The target is the transcriptional activator HlyU from Pseudomonadota.

Target sequence: MFHCIVLDMSKLENTNIKVSSSSLNELQTRAASVAEQLALLSNTNRLLVLCHLLEGEQSVGDLQSQLELSQSALSQHLSKLRDAGMVATRRDRQTIFYRIADPRVQEMMEALYRIYCV

Starting minibinder: SKEELRFFLAIVKAVEPQIHQQLREGLEANERLLAAEEEYGEGSEPAEEAKEEFREKAGYGDDPEESKADFEQQLAFLKDLIERLREKIAQ

Backbone model:
């Protein structure tokens, strides 16, 4: 069950940044990508991970300290999000940081917030 | 706008059967993995190839029950979202 407490959209700095282009041919490709992203958002733990990443780039350790997930479970969720292009990594020495890579993630989370919390 | 909600509902309704298909494909890949392990042994080349296929269909873990649970949670979430969207559209 989705809960409003999961989403805190009050501090989203990227709400006004939309990188979008569309054409009739790209709409079908975009629809498939949106469907994949929606499916991945349909898991409470992945949704919580993305909520934290909307506040800024974070390491795996920082995310784990804020979530009640084992390192193995968190790593699996992050891998699914990365493979779908929703997050990206940056390495700083031995630490890997994750960040939101697709601005449409924020748009979808805003839509979910409006459906459940408004 | 209700028009935005109807568009989103159409997307959500299109996603649900895709998740059912992914669940079915993951279960079938797991069956193929189990069969390969029984016939050729764990760690054999056929079993390792079947394991890689399962990972692609079910995610990055080797645990079929966790993969199944993830897809089932996705379906439950989407079903609830469909009902919520219908309620919001109806006011």
């Amino acid at each position: 069950m989705f809960h409003c407490i999961v989403l805190d959209m009050s501090k989203l700095e990227n709400t006004n940044i939309k990188v979008s282009s569309s054409s009739l041919n790209e709409l079908q490709t975009r629809a498939a990508s949106v469907a994949e992203q929606l499916a991945l958002l349909s898991n409470t733990n992945r949704l919580l991970v993305l909520c934290h990443l909307l506040e800024g780039e974070q390491s795996v350790g920082d995310l784990q300290s804020q979530l009640e997930l084992s390192q193995s479970a968190l790593s699996q969720h992050l891998s699914k999000l990365r493979d779908a292009g929703m997050v990206a990594t940056r390495r700083d020495r031995q630490t890997i940081f994750y960040r939101i890579a697709d601005p449409r993630v924020q748009e979808m989370m805003e839509a979910l917030y409006r459906i459940y919390c408004v | 706008s209700k028009e935005e909600l109807r568009f989103f509902l159409a997307i959500v309704k299109a996603v649900e059967p895709q998740i059912h298909q992914q669940l079915r494909e993951g279960l079938e890949a797991n069956e193929r993995l189990l069969a390969a392990e029984e016939e050729y042994g764990e760690g054999s080349e056929p079993a390792e190839e079947a394991k890689e296929e399962f990972r692609e269909k079910a995610g990055y873990g080797d645990d079929p029950e966790e993969s199944k649970a993830d897809f089932e949670q996705q379906l439950a979430f989407l079903k609830d979202l469909i009902e919520r969207l219908r309620e919001k559209i109806a006011q």

All structures and effects on binding described here are computed from a model of the interface, not measured.

## Positions 8 and 11

The predicted outcome of histidine in place of the binder's Phe8 and glutamate in place of Ile11 is a loss of binding. In the baseline, these first-helix residues pack against the target, Phe8 on Leu112 and Ile115, and Ile11 on Val34. The mutant cannot be placed reliably. Polar groups probably suit this hydrophobic surface poorly, though neither mutation is isolated.

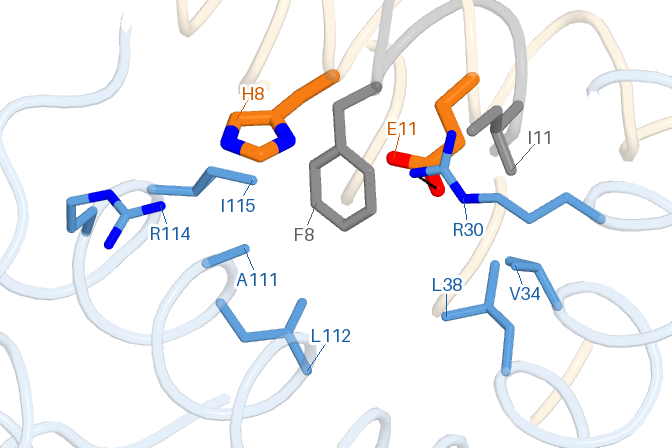
His8 and Glu11 near the target's Val34, Leu112 and Ile115, with old side chains gray, new ones orange and target residues blue. In every panel, a dashed line is a polar contact in that particular model; the text counts only contacts that most of the models share.

## Position 70

Introduced into the third helix, serine in place of Asp70 gives a severely compromised predicted affinity. The aspartate hydrogen-bonds to the target's Asn43 and forms salt bridges with Arg46 and Lys80. The mutant has no dependable pose, plausibly because a short, neutral serine cannot complement this basic patch.

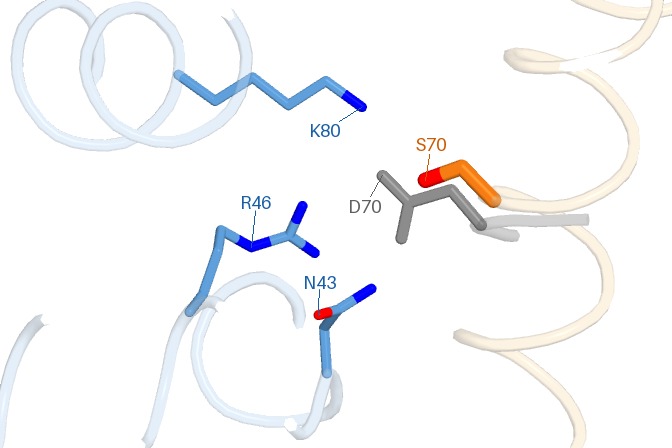
Ser70, laid onto the earlier pose, beside the target's Asn43, Arg46 and Lys80.

## Position 12

Modeling suggests that, with threonine in place of Val12, the binder gains affinity. Valine packs on the target's Leu38, whereas the similarly shaped threonine only grazes it. Elsewhere, the binder's Phe8 picks up Leu38 and Gln74 hydrogen-bonds to the target's Ala39 backbone, while Ile11 and Tyr60 lose some packing. The gain may reflect this resettling of the interface. Thr12 joins the baseline.

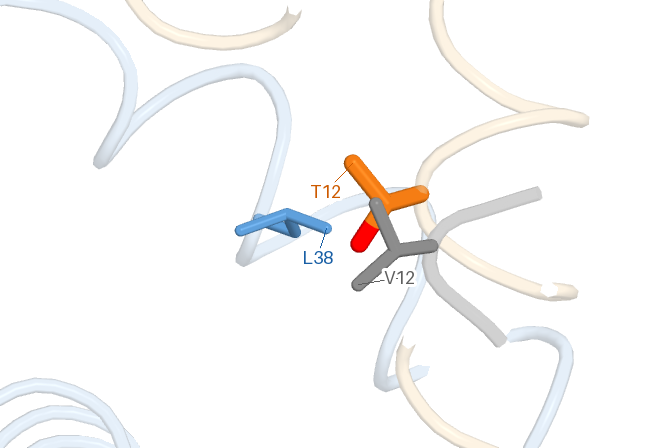
Threonine in place of Val12, beside the target's Leu38.

## Positions 58 and 74

The computed outcome of aspartate in place of Ala58 and glutamate in place of Gln74 is a large loss of binding. Ala58, in a loop, has no steady target contact, while Gln74 bonds to the target's Ala39 backbone and packs on Ser42. Glutamate cannot donate that hydrogen bond, but with no reliable model of the mutant, the cause remains unclear.

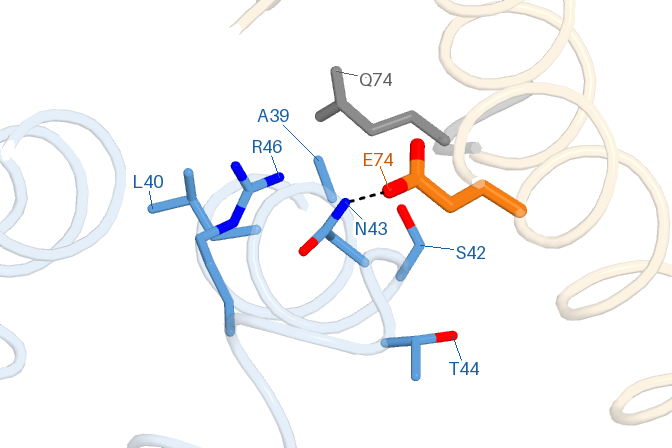
Glutamate in place of Gln74, near the target's Ala39, Ser42 and Arg46.

## Positions 26 and 74

Introduced together, phenylalanine in place of Gly26 and glutamate in place of Gln74 give an improved predicted affinity. Position 26, in the first helix, makes no steady target contact either way. Glu74 gives up the bond to the target's Ala39, keeps Ser42, packs on and hydrogen-bonds to Asn43, and forms a salt bridge with Arg46. The binder's Asp70 loses its links to those last two residues, and Gln73 gains bonds to the target's backbone.

Glutamate is therefore compatible with this site, although the credit cannot be divided between the mutations. Both carry forward.

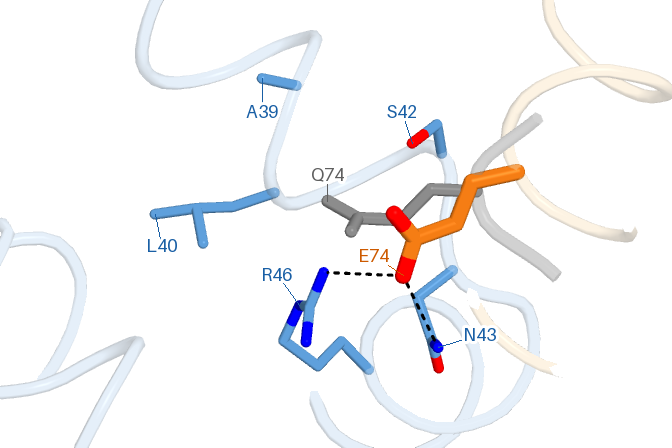
Glutamate in place of Gln74, with the target's Ser42, Asn43 and Arg46.

## Positions 77 and 78

Modeling suggests that, with glutamate in place of Phe77 and tryptophan in place of Leu78, the binder loses much of its affinity. In the third helix, Phe77 packs on the target's Phe2, Ser42 and Tyr116, and Leu78 on Leu38 and Ser42. No convincing complex emerges. Burying a charge, crowding in a large ring, or both could be responsible.

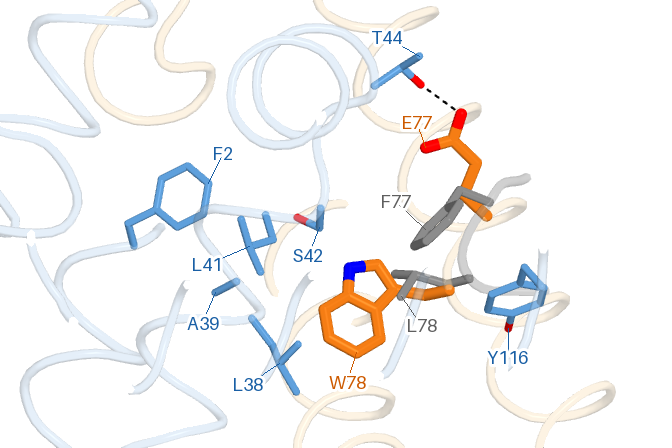
Glu77 and Trp78 near the target's Phe2, Leu38, Ser42 and Tyr116.

## Position 8

The expected outcome of tyrosine in place of Phe8 is a gain in binding. The baseline phenylalanine touches the target's Leu38, Met108, Ala111, Leu112 and Ile115. Tyrosine keeps only Met108 and Ala111, while the neighboring binder residue Phe7 gains packing on the target's Val34. The added hydroxyl may shift how the helix sits, but the contacts do not fully explain the improvement. Tyr8 enters the baseline.

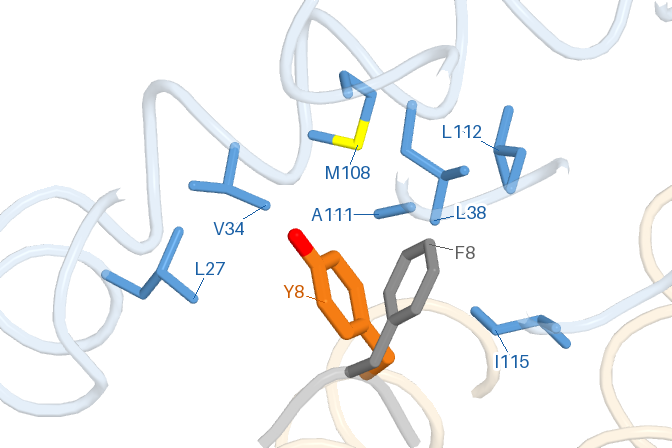
Tyrosine in place of Phe8, among the target's Leu38, Met108, Ala111, Leu112 and Ile115.

## Positions 8 and 77

Introduced together, histidine in place of Tyr8 and methionine in place of Phe77 give a greatly reduced predicted affinity. Tyr8 rests on the target's Met108 and Ala111, and Phe77 on Ser42, Leu112 and Tyr116. The mutant's placement is uncertain. A smaller, polar ring and a flexible chain may each pack less well, but their effects are not separated.

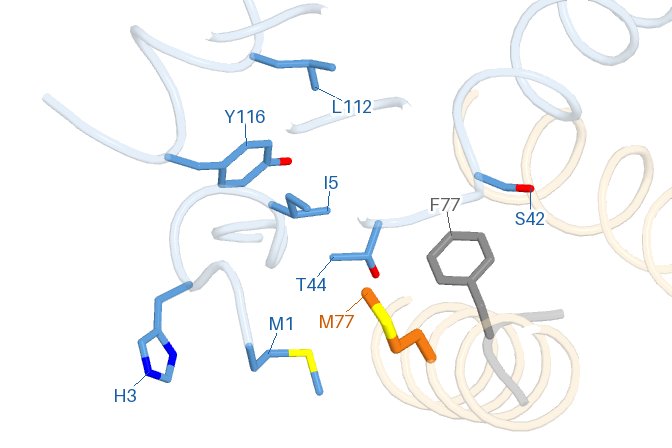
Methionine in place of Phe77, near the target's Ser42, Leu112 and Tyr116.

## Position 8

Modeling suggests that, with glutamate in place of Tyr8, the binder loses affinity sharply. The ring that lies on the target's Met108 and Ala111 is gone, and no trustworthy pose remains. This nonpolar patch apparently accepts tyrosine's hydroxyl but not a charged group without a ring.

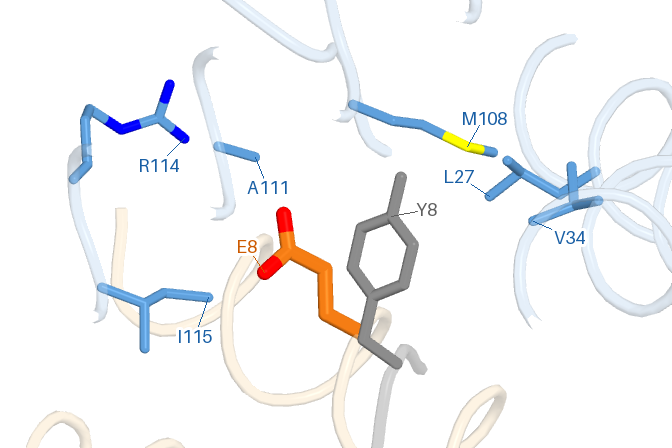
Glutamate in place of Tyr8, near the target's Met108 and Ala111.

## Positions 1 and 58

The predicted outcome of glycine in place of Ser1 and aspartate in place of Ala58 is a gain in binding. Neither original residue holds the target steadily, nor does Gly1. Asp58, however, hydrogen-bonds to the target's Gln76 and forms a salt bridge with Lys80, while the binder's Tyr8 and Tyr60 shed some packing.

The new polar contacts are a plausible cause, though the mutations are not separated. Asp58 and Glu74, predicted to bind poorly together earlier, now coexist in the baseline, so their effect appears to depend on the surrounding sequence. Gly1 is kept too.

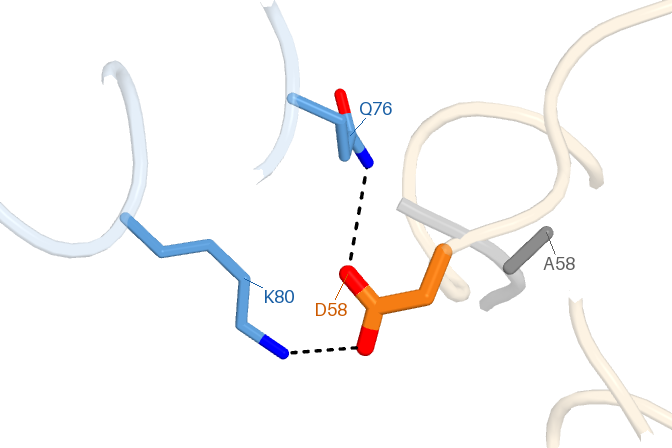
Aspartate in place of Ala58, with the target's Gln76 and Lys80.

## Position 8

Introduced into the binder, leucine in place of Tyr8 gives a lower predicted affinity. Tyrosine packs on the target's Ala111, whereas leucine just brushes Leu38 and Ile115. The binder also loses Glu4's salt bridge to Arg114, Phe7's packing on Val34 and Arg84's bond to the Ile115 backbone. Hydrophobicity alone seems insufficient here, and a large, flat ring may help seat the helix.

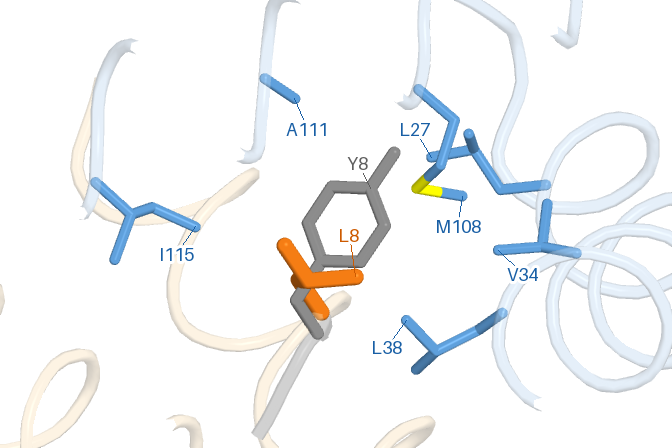
Leucine in place of Tyr8, near the target's Leu38, Ala111 and Ile115.

## Position 73

Modeling suggests that, with methionine in place of Gln73, the binder loses affinity. This third-helix glutamine hydrogen-bonds to the target's Ser42 backbone and to Thr44, and packs on Asn43 and Thr44. Methionine retains only the Thr44 packing, and the binder's Thr12 and Glu74 also lose contacts. The target's exposed backbone probably needs a hydrogen-bonding partner, which methionine cannot supply.

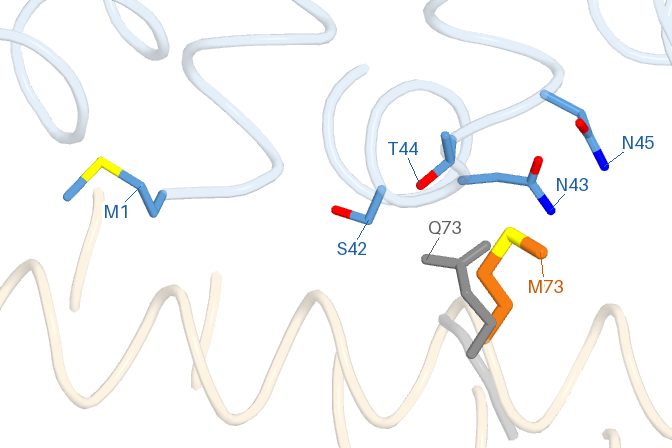
Methionine in place of Gln73, beside the target's Ser42, Asn43 and Thr44.

## Position 88

The computed outcome of glutamate in place of Lys88 is a large loss of binding. Near the end of the third helix, the lysine packs on the target's Ile115 and hydrogen-bonds to the backbone of Arg114 and Val118. The mutant has no well-defined pose. Glutamate cannot donate those bonds, and the target's nearby C-terminus may repel it.

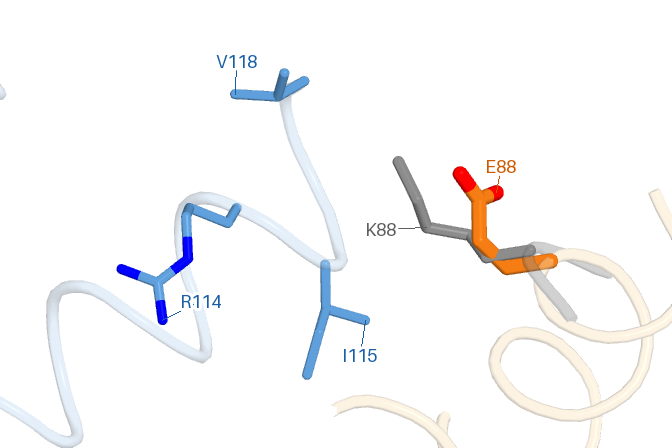
Glu88, laid onto the earlier pose, beside the target's Arg114, Ile115 and Val118.

## Position 88

Introduced at the same site, proline in place of Lys88 gives a far weaker predicted affinity, again without a reliable complex. Proline lacks lysine's reach toward the target's Arg114 and Val118 and may distort the helix. Both replacements remove the amine, suggesting that its backbone bonds matter.

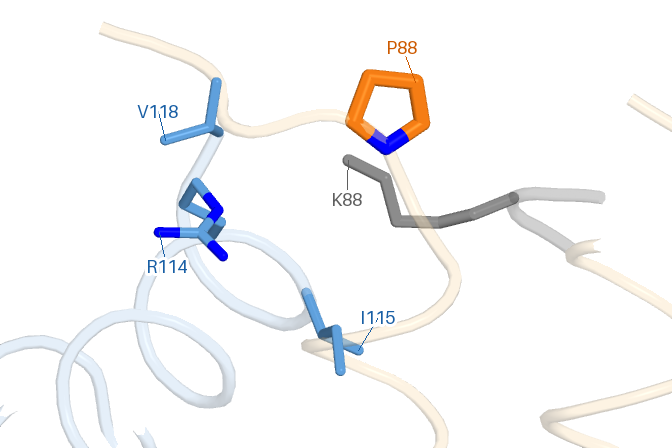
Pro88, laid onto the earlier pose, beside the target's Arg114, Ile115 and Val118.

## Position 74

Modeling suggests that, with aspartate in place of Glu74, the binder loses much of its affinity. Glutamate engages the target's Ser42, Asn43 and Arg46, whereas the mutant cannot be positioned with confidence. The charge is unchanged, so aspartate's shorter reach or poorer helix-forming tendency is the likely cause.

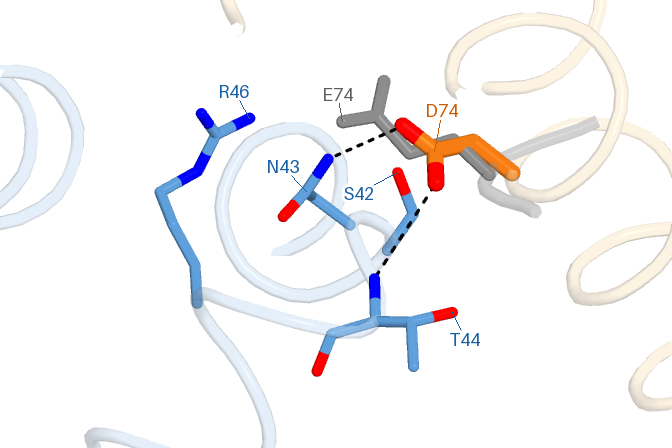
Aspartate in place of Glu74, near the target's Ser42, Asn43 and Arg46.

## Position 61

The expected outcome of leucine in place of Gly61 is no real change in binding. Either residue at this loop position only skims the target's Ser72, so the added bulk seems to find little to pack against. The baseline keeps glycine.

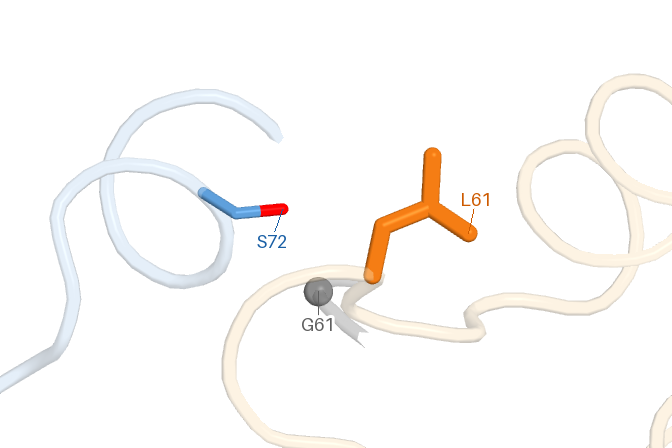
Leucine in place of Gly61, near the target's Ser72.

## What the predictions favor

The best design carries Gly1, Tyr8, Thr12, Phe26, Asp58 and Glu74. It has a confidently modeled interface and is predicted to bind far better than the starting design.

Final sequence: GKEELRFYLAITKAVEPQIHQQLREFLEANERLLAAEEEYGEGSEPAEEAKEEFREKDGYGDDPEESKADFEQELAFLKDLIERLREKIAQ

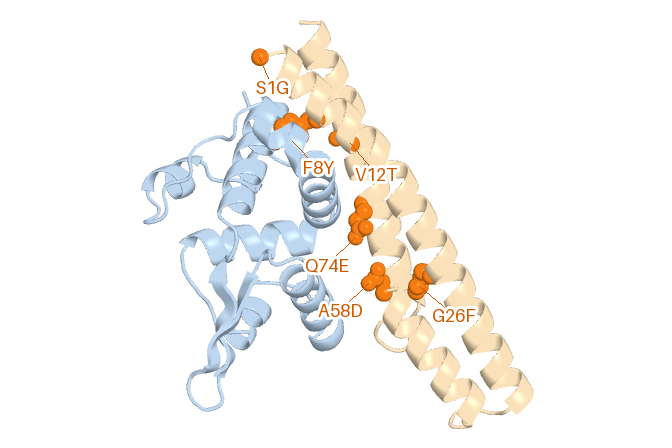
The final complex, with the target pale blue, the binder pale orange and side chains that differ from the start as orange spheres.

The predictions favor hydrophobic packing flanked by well-placed polar groups. On the binder's first helix, Phe7, Ile11, Thr12 and Val15 cover the target helix running from Leu24 to Ala39. Position 8, against the target's Ala111, does best with a large aromatic ring, preferably tyrosine. On the third helix, Phe77, Leu78, Leu81 and Leu85 cover the target's Phe2, Ser42, Leu112, Ile115 and Tyr116, although these are tested only in paired mutations or not at all.

The target's polar surface around Asn43, Arg46, Gln76 and Lys80 suits acidic binder residues: aspartate at 58 and 70, and the longer glutamate at 74. Its exposed backbone favors hydrogen-bond donors, with the binder's Gln73 reaching Ser42 and Thr44, and Lys88 reaching Arg114 and Val118.

The models argue against putting charge into the hydrophobic contacts, shrinking the ring at 8, trading Asp70 for serine, shortening Glu74, or removing the donors at 73 and 88.